The starting design is a 126-residue nanobody, modelled against the archaeal DNA/RNA-binding protein Alba, where it sits on a largely helical surface.

Target sequence: MDSQLDTIRVGKKEVWAYVTACITSFNSGCKELTIRARGSAISKAVDVVNSLERSFLRKVEVKEIKISSDELDDGNKKVWKSAIEIKIAVS

Starting nanobody: QVQLVESGGGLVQAGGSLRLSCAVSGRISDSLAVGWFRQAPGKEREFVAGIIWYAGVAYVADSAKGRFTISRDNAKNSVYLQMDSLKPEDTALYYCAAVDMGRNPGLIRVEDVDYWGQGTQVTVSS

Modelled complex:
Amino acid sequence: MDSQLDTIRVGKKEVWAYVTACITSFNSGCKELTIRARGSAISKAVDVVNSLERSFLRKVEVKEIKISSDELDDGNKKVWKSAIEIKIAVS
Amino acid sequence: QVQLVESGGGLVQAGGSLRLSCAVSGRISDSLAVGWFRQAPGKEREFVAGIIWYAGVAYVADSAKGRFTISRDNAKNSVYLQMDSLKPEDTALYYCAAVDMGRNPGLIRVEDVDYWGQGTQVTVSS
């Protein structure tokens, strides 16, 4: 159930930090990762995947891309955020 | 702003081992990746191995996988390439190289490299 090594949530850090996290997970034996991001972090999530494909020696394959509009409840009011989920694999 | 000084090259018999060192100095940041390229006579310079400085996360070209290991020593600000089971085709000039991953998060392509060392010769005899 818990998949902590196979999910990377893109937030405020620089692209290279998330790329590093992905490489760490693949080096630990993971074959697939899910890259998740909301709002302004979506562009950064795509940058992470593109950087891996350009800069990683192993073939990186994009298996699936899902887009959605997430409803968030922060206790005060309803907030909508665009979201992306990118599933990648190494062979 | 970053200086790279290689050492440890030399002549070794096939099947032997050699350890290359790269002393890293200057402005070292968390976004630095450091690694090794090599150039055999008549061939283009090619990536061998790299390590992400702050995390110590390594990645190695297929031709070197299982035989070469890259590591970092924080106390000495150095990166090492341990080369085992050496073959004559490993004969090349080996270069330490570095990239600022804040600009381009990869150290695989020659054109993306920000800093080069002077090179150290590795010669593997039959």

Residues are numbered sequentially along each chain, not by an antibody scheme, and they belong to the nanobody unless marked as the target's. Every structure and outcome here comes from computation, and nothing has been measured in an assay.

S31 in CDR1, Y54 in CDR2, and M101 and P105 in CDR3 gather around target W16. Along CDR2, I52 meets target T20, V57 meets target I23, Y59 meets target F56, and A58 makes a backbone hydrogen bond to target N27. In CDR3, I108 lies across target S55, F56 and L57, while D112 forms a salt bridge with target R54. Like charges also come close: R109 to target R54, and framework K65 to target R58.

Each candidate is compared with the reference, the best design so far, and its mutations carry forward only if it improves on it.

What happens with M101->F and N104->S in CDR3? Predicted affinity falls sharply. M101 rests against target W16, while N104 only grazes target R54. A rigid ring may fit less easily than flexible methionine, but the candidate has no reliable placement, so its contacts cannot be read.

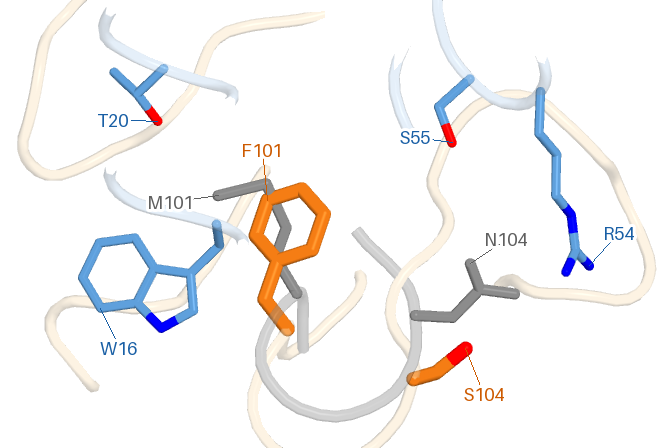
M101->F and N104->S are overlaid on the reference pose near target W16, T20, R54 and S55, with old side chains gray, new ones orange and target residues blue. In every panel, a dashed line is a polar contact in that particular model; the description keeps to bonds found in a majority of the models.

How do S31->G, Y54->M and Y59->R fare? They are predicted to weaken binding. S31 and Y54 flank target W16, and Y59 lies against target F56. The new binding mode is uncertain, though trading two aromatic rings and a small side chain away could leave these target rings less well covered.

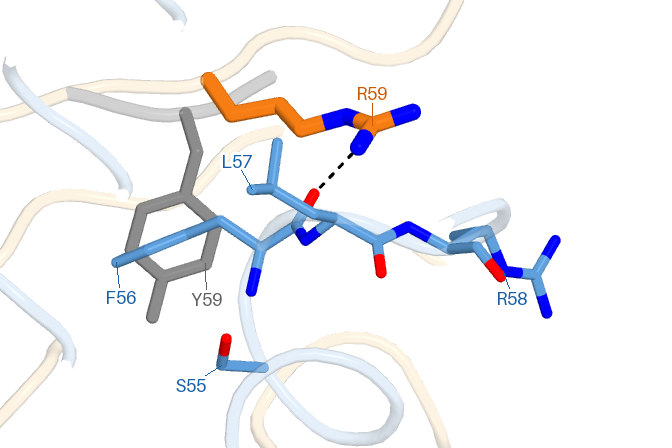
Y59->R is shown with target S55, F56, L57 and R58.

What if I52->V is paired with P105->E? The predicted effect is strongly negative, and no dependable pose emerges. Valine shortens the side chain touching target T20. Glutamate brings charge to a position where proline contacts target W16 and S51 and has a backbone hydrogen bond to target S55. Either could be responsible.

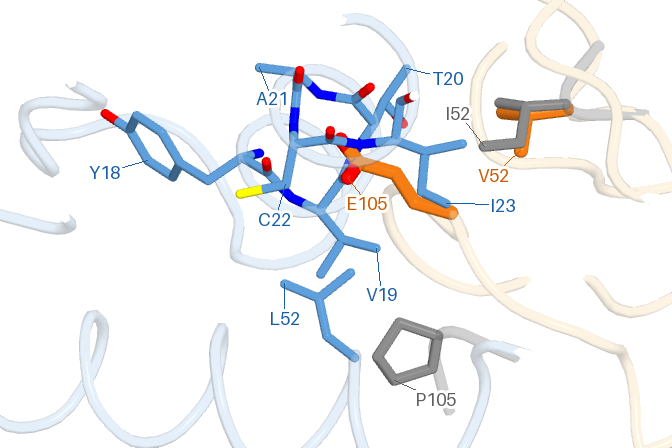
I52->V and P105->E are overlaid on the reference pose, with target V19, T20 and I23.

What comes of G102->P with P105->R? Binding is predicted to weaken greatly. G102 only brushes target W16, but glycine allows backbone shapes that proline forbids. Adding one proline while removing another may reshape CDR3, although the candidate's position is too uncertain to tell.

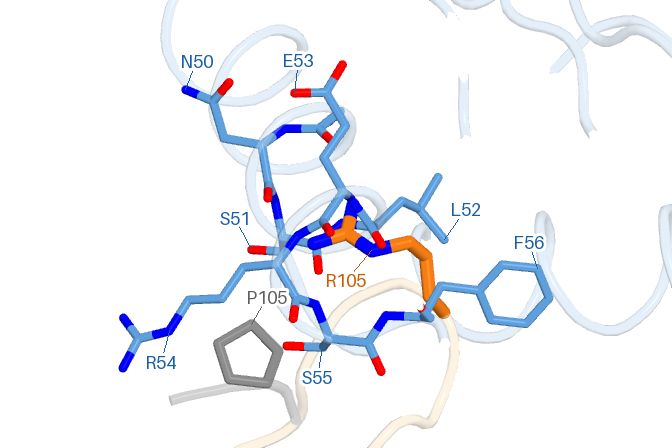
P105->R is overlaid on the reference pose beside target S51, R54, S55 and F56.

Where do V57->P, Y59->V and D112->N lead? Predicted affinity drops steeply, with no trustworthy model of the complex. V57 touches target I23, Y59 touches target F56, and D112 pairs with target R54. The candidate constrains the CDR2 backbone, removes a ring and neutralizes a charge all at once, so the causes cannot be separated.

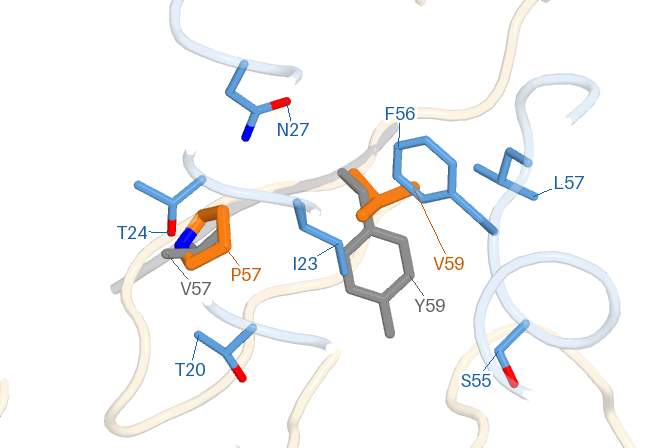
V57->P and Y59->V are overlaid on the reference pose near target I23, N27 and F56.

What do Y54->E and A58->L do in CDR2? Predicted binding is essentially unchanged, so the reference stays. E54 gives up the tyrosine's contact with target W16 and finds no lasting partner. L58 keeps the hydrogen bond to target N27, as a backbone interaction can. In this setting, the ring at 54 appears dispensable.

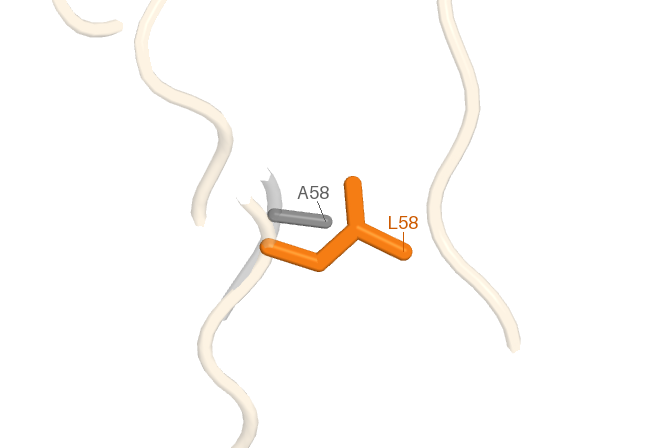
A58->L is shown, with no target residue near enough to draw.

How does the combination of A55->N, N104->H and P105->Q do? Its predicted effect is negative. A55 and N104 make only glancing contact with target T20 and R54 respectively, whereas P105 is closely engaged with target W16, S51 and S55. Disturbing those closer contacts is one possible cause, but the new pose is unresolved.

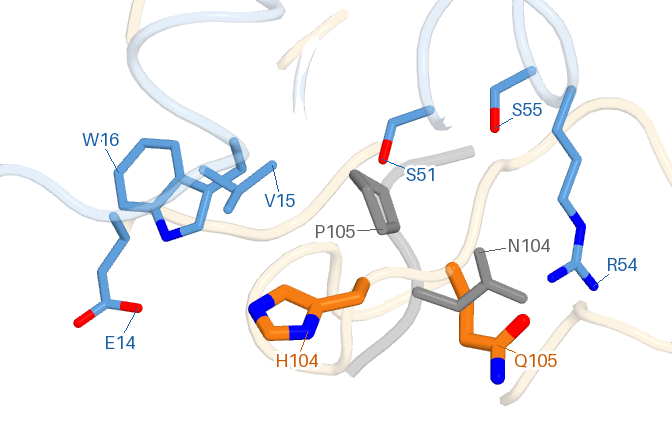
N104->H and P105->Q are overlaid on the reference pose near target W16, S51, R54 and S55.

What follows from A55->K and I108->V? They are predicted to strengthen binding, and the candidate becomes the reference. K55 loses alanine's faint touch on target T20. The smaller V108 keeps target S55 and L57 but no longer reaches target F56. Elsewhere, Y54 gains target A17 and P105 gains target R54. Since both mutated positions lose contact, the benefit may come from a subtle resettling of the loops.

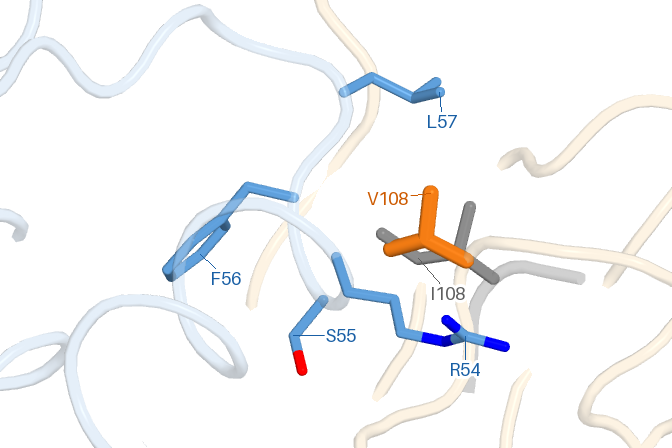
I108->V is shown with target R54, S55, F56 and L57.

What about V108->L with V110->P? Predicted affinity rises, and both mutations carry forward. Where valine met target S55 and L57, the longer leucine meets target S55, F56 and R58. Position 110 has no persistent target contact before or after, though proline may stiffen CDR3.

I52 and M101 now also reach target F56, and framework D62 forms a salt bridge with target K59. P105 loses its contact with target R54 and its hydrogen bond to target S55. A fuller nonpolar enclosure of target F56 plausibly helps outweigh those losses.

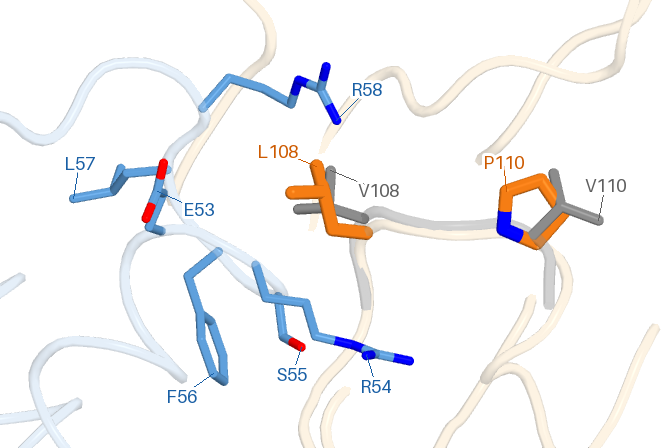
V108->L and V110->P are shown with target S55, F56, L57 and R58.

How does this reference respond to S31->W and Y59->P? The predicted effect is heavily negative, and the nanobody cannot be placed with confidence. Tryptophan may crowd the spot where small S31 meets target W16. Proline removes the ring lying against target F56 and may distort the backbone there.

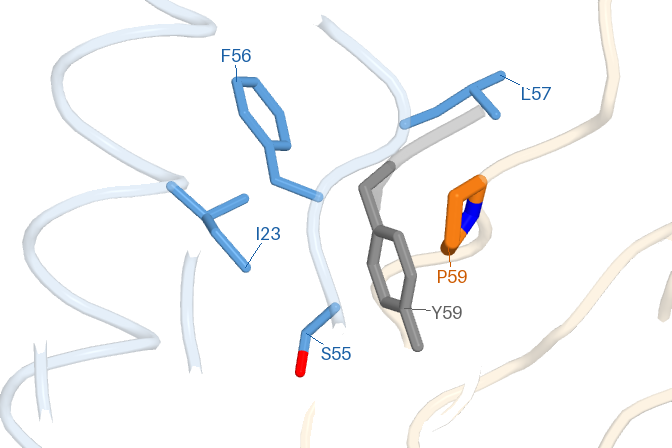
Y59->P is shown with target I23, S55, F56 and L57.

What is the effect of I52->P, Y59->W and P105->Y? Predicted binding is much weaker. I52 contacts target T20 and F56, Y59 also contacts target F56, and P105 contacts target S55. A backbone constraint and two bulkier rings could upset this cluster, though there is no reliable pose to check.

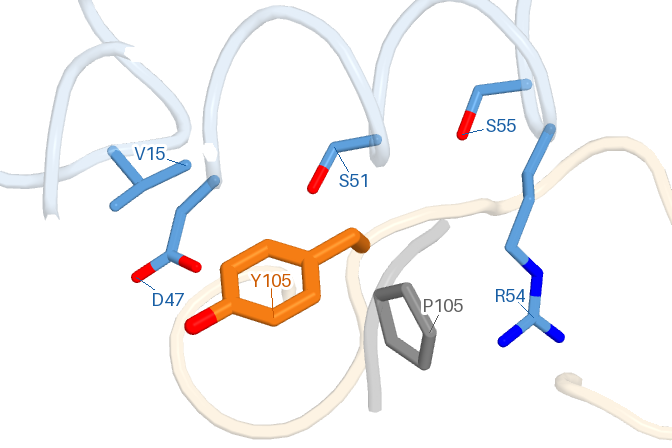
P105->Y is shown with target V15, D47, S51, R54 and S55.

How do M101->G, G106->S and L108->M play out in CDR3? Predicted affinity falls a long way, and the binding mode becomes uncertain. Glycine deletes the side chain spanning target W16 and F56, a plausible cost. However, G106, which skims target S55 and F56, and L108, which rests on both, change too.

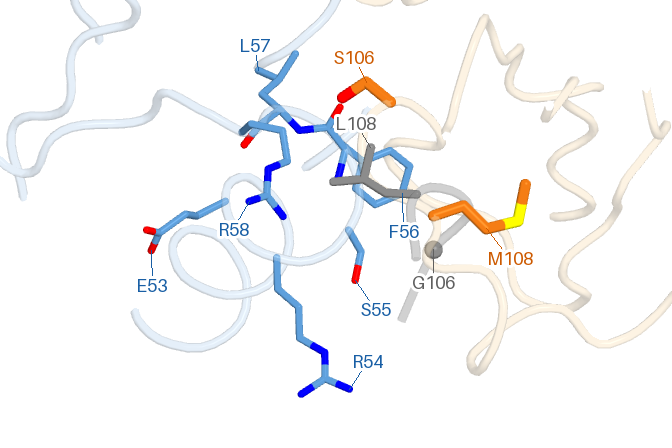
G106->S and L108->M are overlaid on the reference pose near target S55, F56 and R58.

What results from L32->Y, P105->R and R109->K? The predicted effect is positive, making this the new reference. Position 32 in CDR1 has no stable target contact with either side chain. P105 sat against target S55, while R105 only grazes target S55 and F56. R109 pressed against target R54, whereas K109 hardly meets it, which may ease the repulsion between positive charges.

Meanwhile, Y59 gains target I23 and N104 gains a backbone hydrogen bond to target S55. P105->R also appeared in the much weaker candidate with G102->P, so its effect evidently cannot be judged apart from the surrounding mutations.

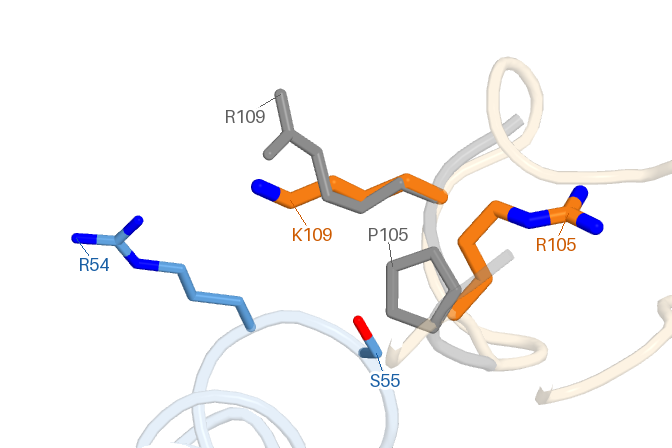
P105->R and R109->K are shown with target R54 and S55.

What happens when S31->F joins Y54->V? Binding is predicted to weaken severely, with no convincing pose. S31 touches target W16, and Y54 now covers target W16, A17 and T20. Valine probably cannot span that patch, but Y54->E was tolerated earlier, so bulk at 31 is also a suspect.

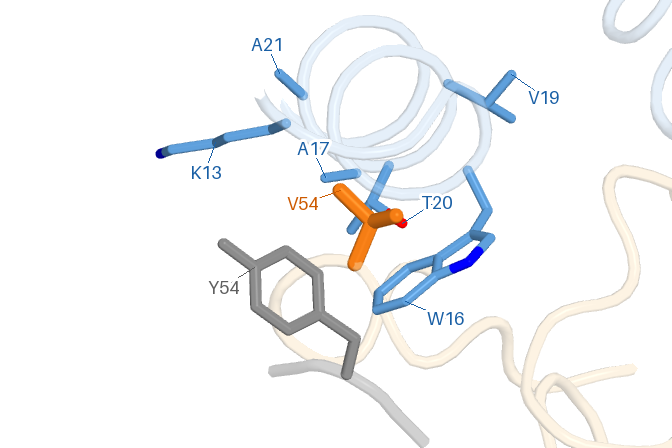
Y54->V is overlaid on the reference pose near target W16, A17 and T20.

Where do L107->I and L108->Y take the design? Predicted affinity drops sharply. L107 has a hydrogen bond to target S55, backbone to backbone, which gives way to simple contact with isoleucine. Y108 keeps target S55 and F56 but exchanges target R58 for L57.

I52 and Y59 both lose target F56, and Y59 also loses target I23, while D112 gains a salt bridge with target R54. The altered CDR3 may be prying CDR2 away from its nonpolar partners.

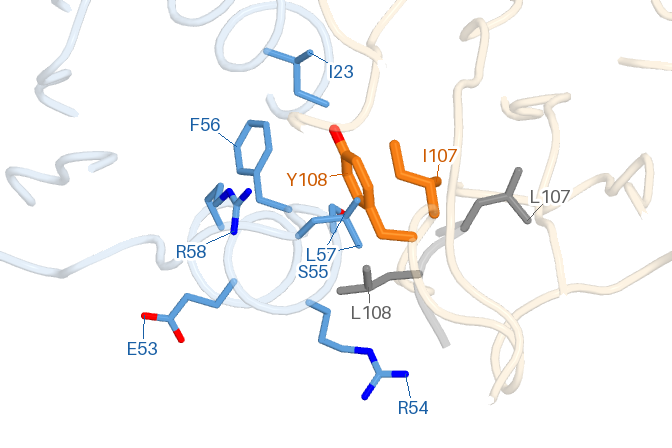
L107->I and L108->Y are shown with target I23, S55, F56, L57 and R58.

What do M101->F, G102->D and N104->Y bring? The predicted effect is strongly negative, leaving the pose undetermined. M101 spans target W16 and F56, with G102 at the edge of target W16. N104 now touches target V15 and makes backbone hydrogen bonds to target S51 and S55. Three larger side chains may not fit this closely set stretch.

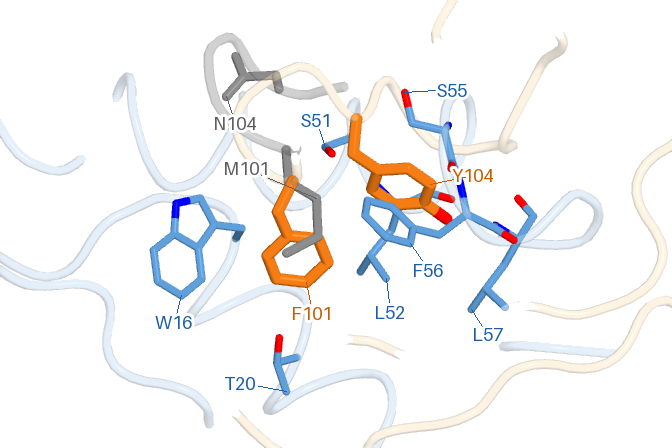
M101->F and N104->Y are overlaid on the reference pose near target W16, S51, S55 and F56.

How do I52->A and R105->K compare? They are predicted to weaken binding greatly. Isoleucine bridges target T20 and F56, but alanine scarcely reaches target T20, probably leaving a gap. K105, like arginine, makes only light contacts, now with target S51, R54 and S55. N104 and L107 lose their hydrogen bonds to target S55 as L108 and D112 engage target R54, suggesting that CDR3 has slipped.

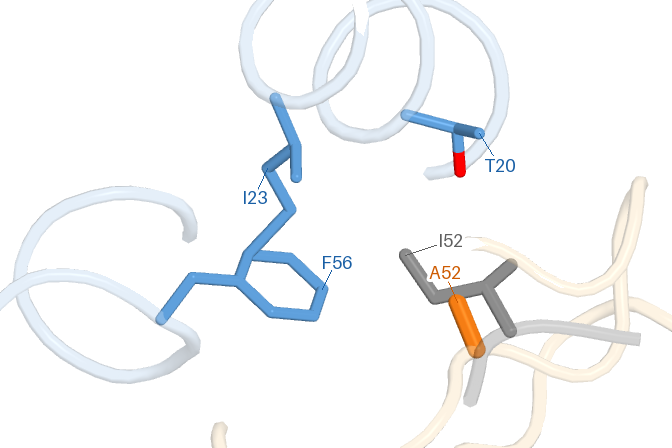
I52->A is shown with target T20, I23 and F56.

What is the outcome of Y54->F, Y59->A and D112->E? Predicted affinity falls steeply. F54 keeps target W16 and T20 but loses target A17, and A59 keeps target F56 but loses target I23. D112 only brushed target S55, whereas the longer E112 forms a salt bridge with target R54.

M101 loses target F56, and N104 and L107 lose their hydrogen bonds to target S55, gaining bonds to target S51 and R54 respectively. The new polar contacts apparently do not repay these losses.

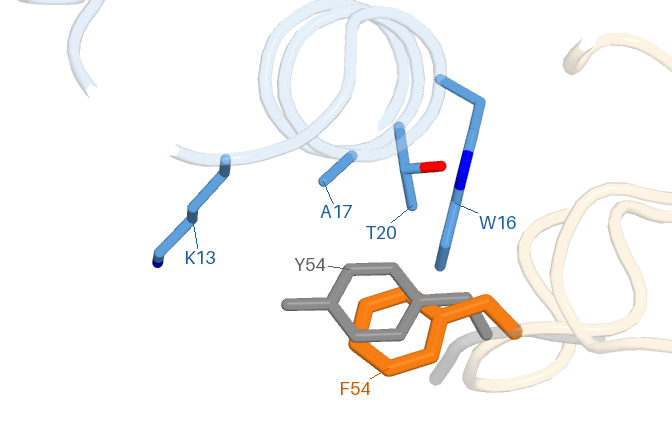
Y54->F is shown with target K13, W16, A17 and T20.

The best design overall is the reference established by L32->Y, P105->R and R109->K, which also carries A55->K, I108->L (by way of valine) and V110->P. Its modelled interface is confident, and its predicted binding is far stronger than that of the starting design.

Best design: QVQLVESGGGLVQAGGSLRLSCAVSGRISDSYAVGWFRQAPGKEREFVAGIIWYKGVAYVADSAKGRFTISRDNAKNSVYLQMDSLKPEDTALYYCAAVDMGRNRGLLKPEDVDYWGQGTQVTVSS

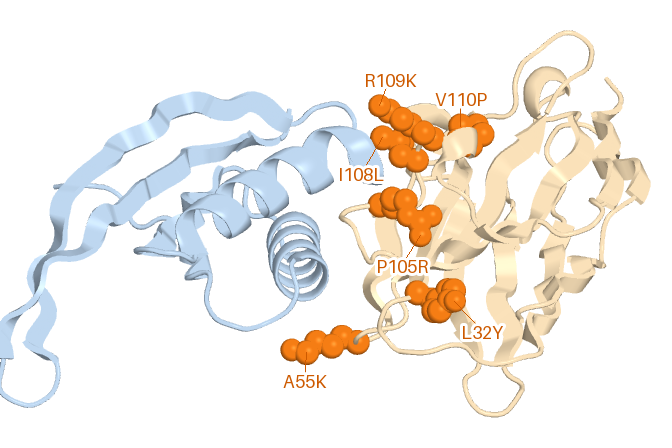
The whole final complex is shown with the target pale blue, the nanobody pale orange and side chains that differ from the start as orange spheres.

Because mutations always came in groups, what this target wants is inferred from patterns. The predictions favor close nonpolar cover of target W16 and F56. That means flexible M101 spanning both, I52 bridging target T20 and F56, Y59 reaching target I23 and F56, and a medium aliphatic side chain at 108, with leucine faring best. D30, small S31 and Y54 complete the contacts with target W16, although the ring at 54 is not always needed, and V57 covers target T20 and I23.

Around this core, the predictions favor keeping the backbone hydrogen bonds from N104 and L107 to target S55 and from A58 to target N27, along with the salt bridge from D62 to target K59. They also lean toward keeping positive charge at 109 out of close contact with target R54.

The changes they disfavor are bulky rings at 31, 101 or 108, prolines at the CDR2 contact positions, shrinking I52 or M101, and replacing Y59 or G102. A salt bridge to target R54 is no substitute for the core: it appears in several candidates with much weaker predicted binding, each of which loses contact with target F56.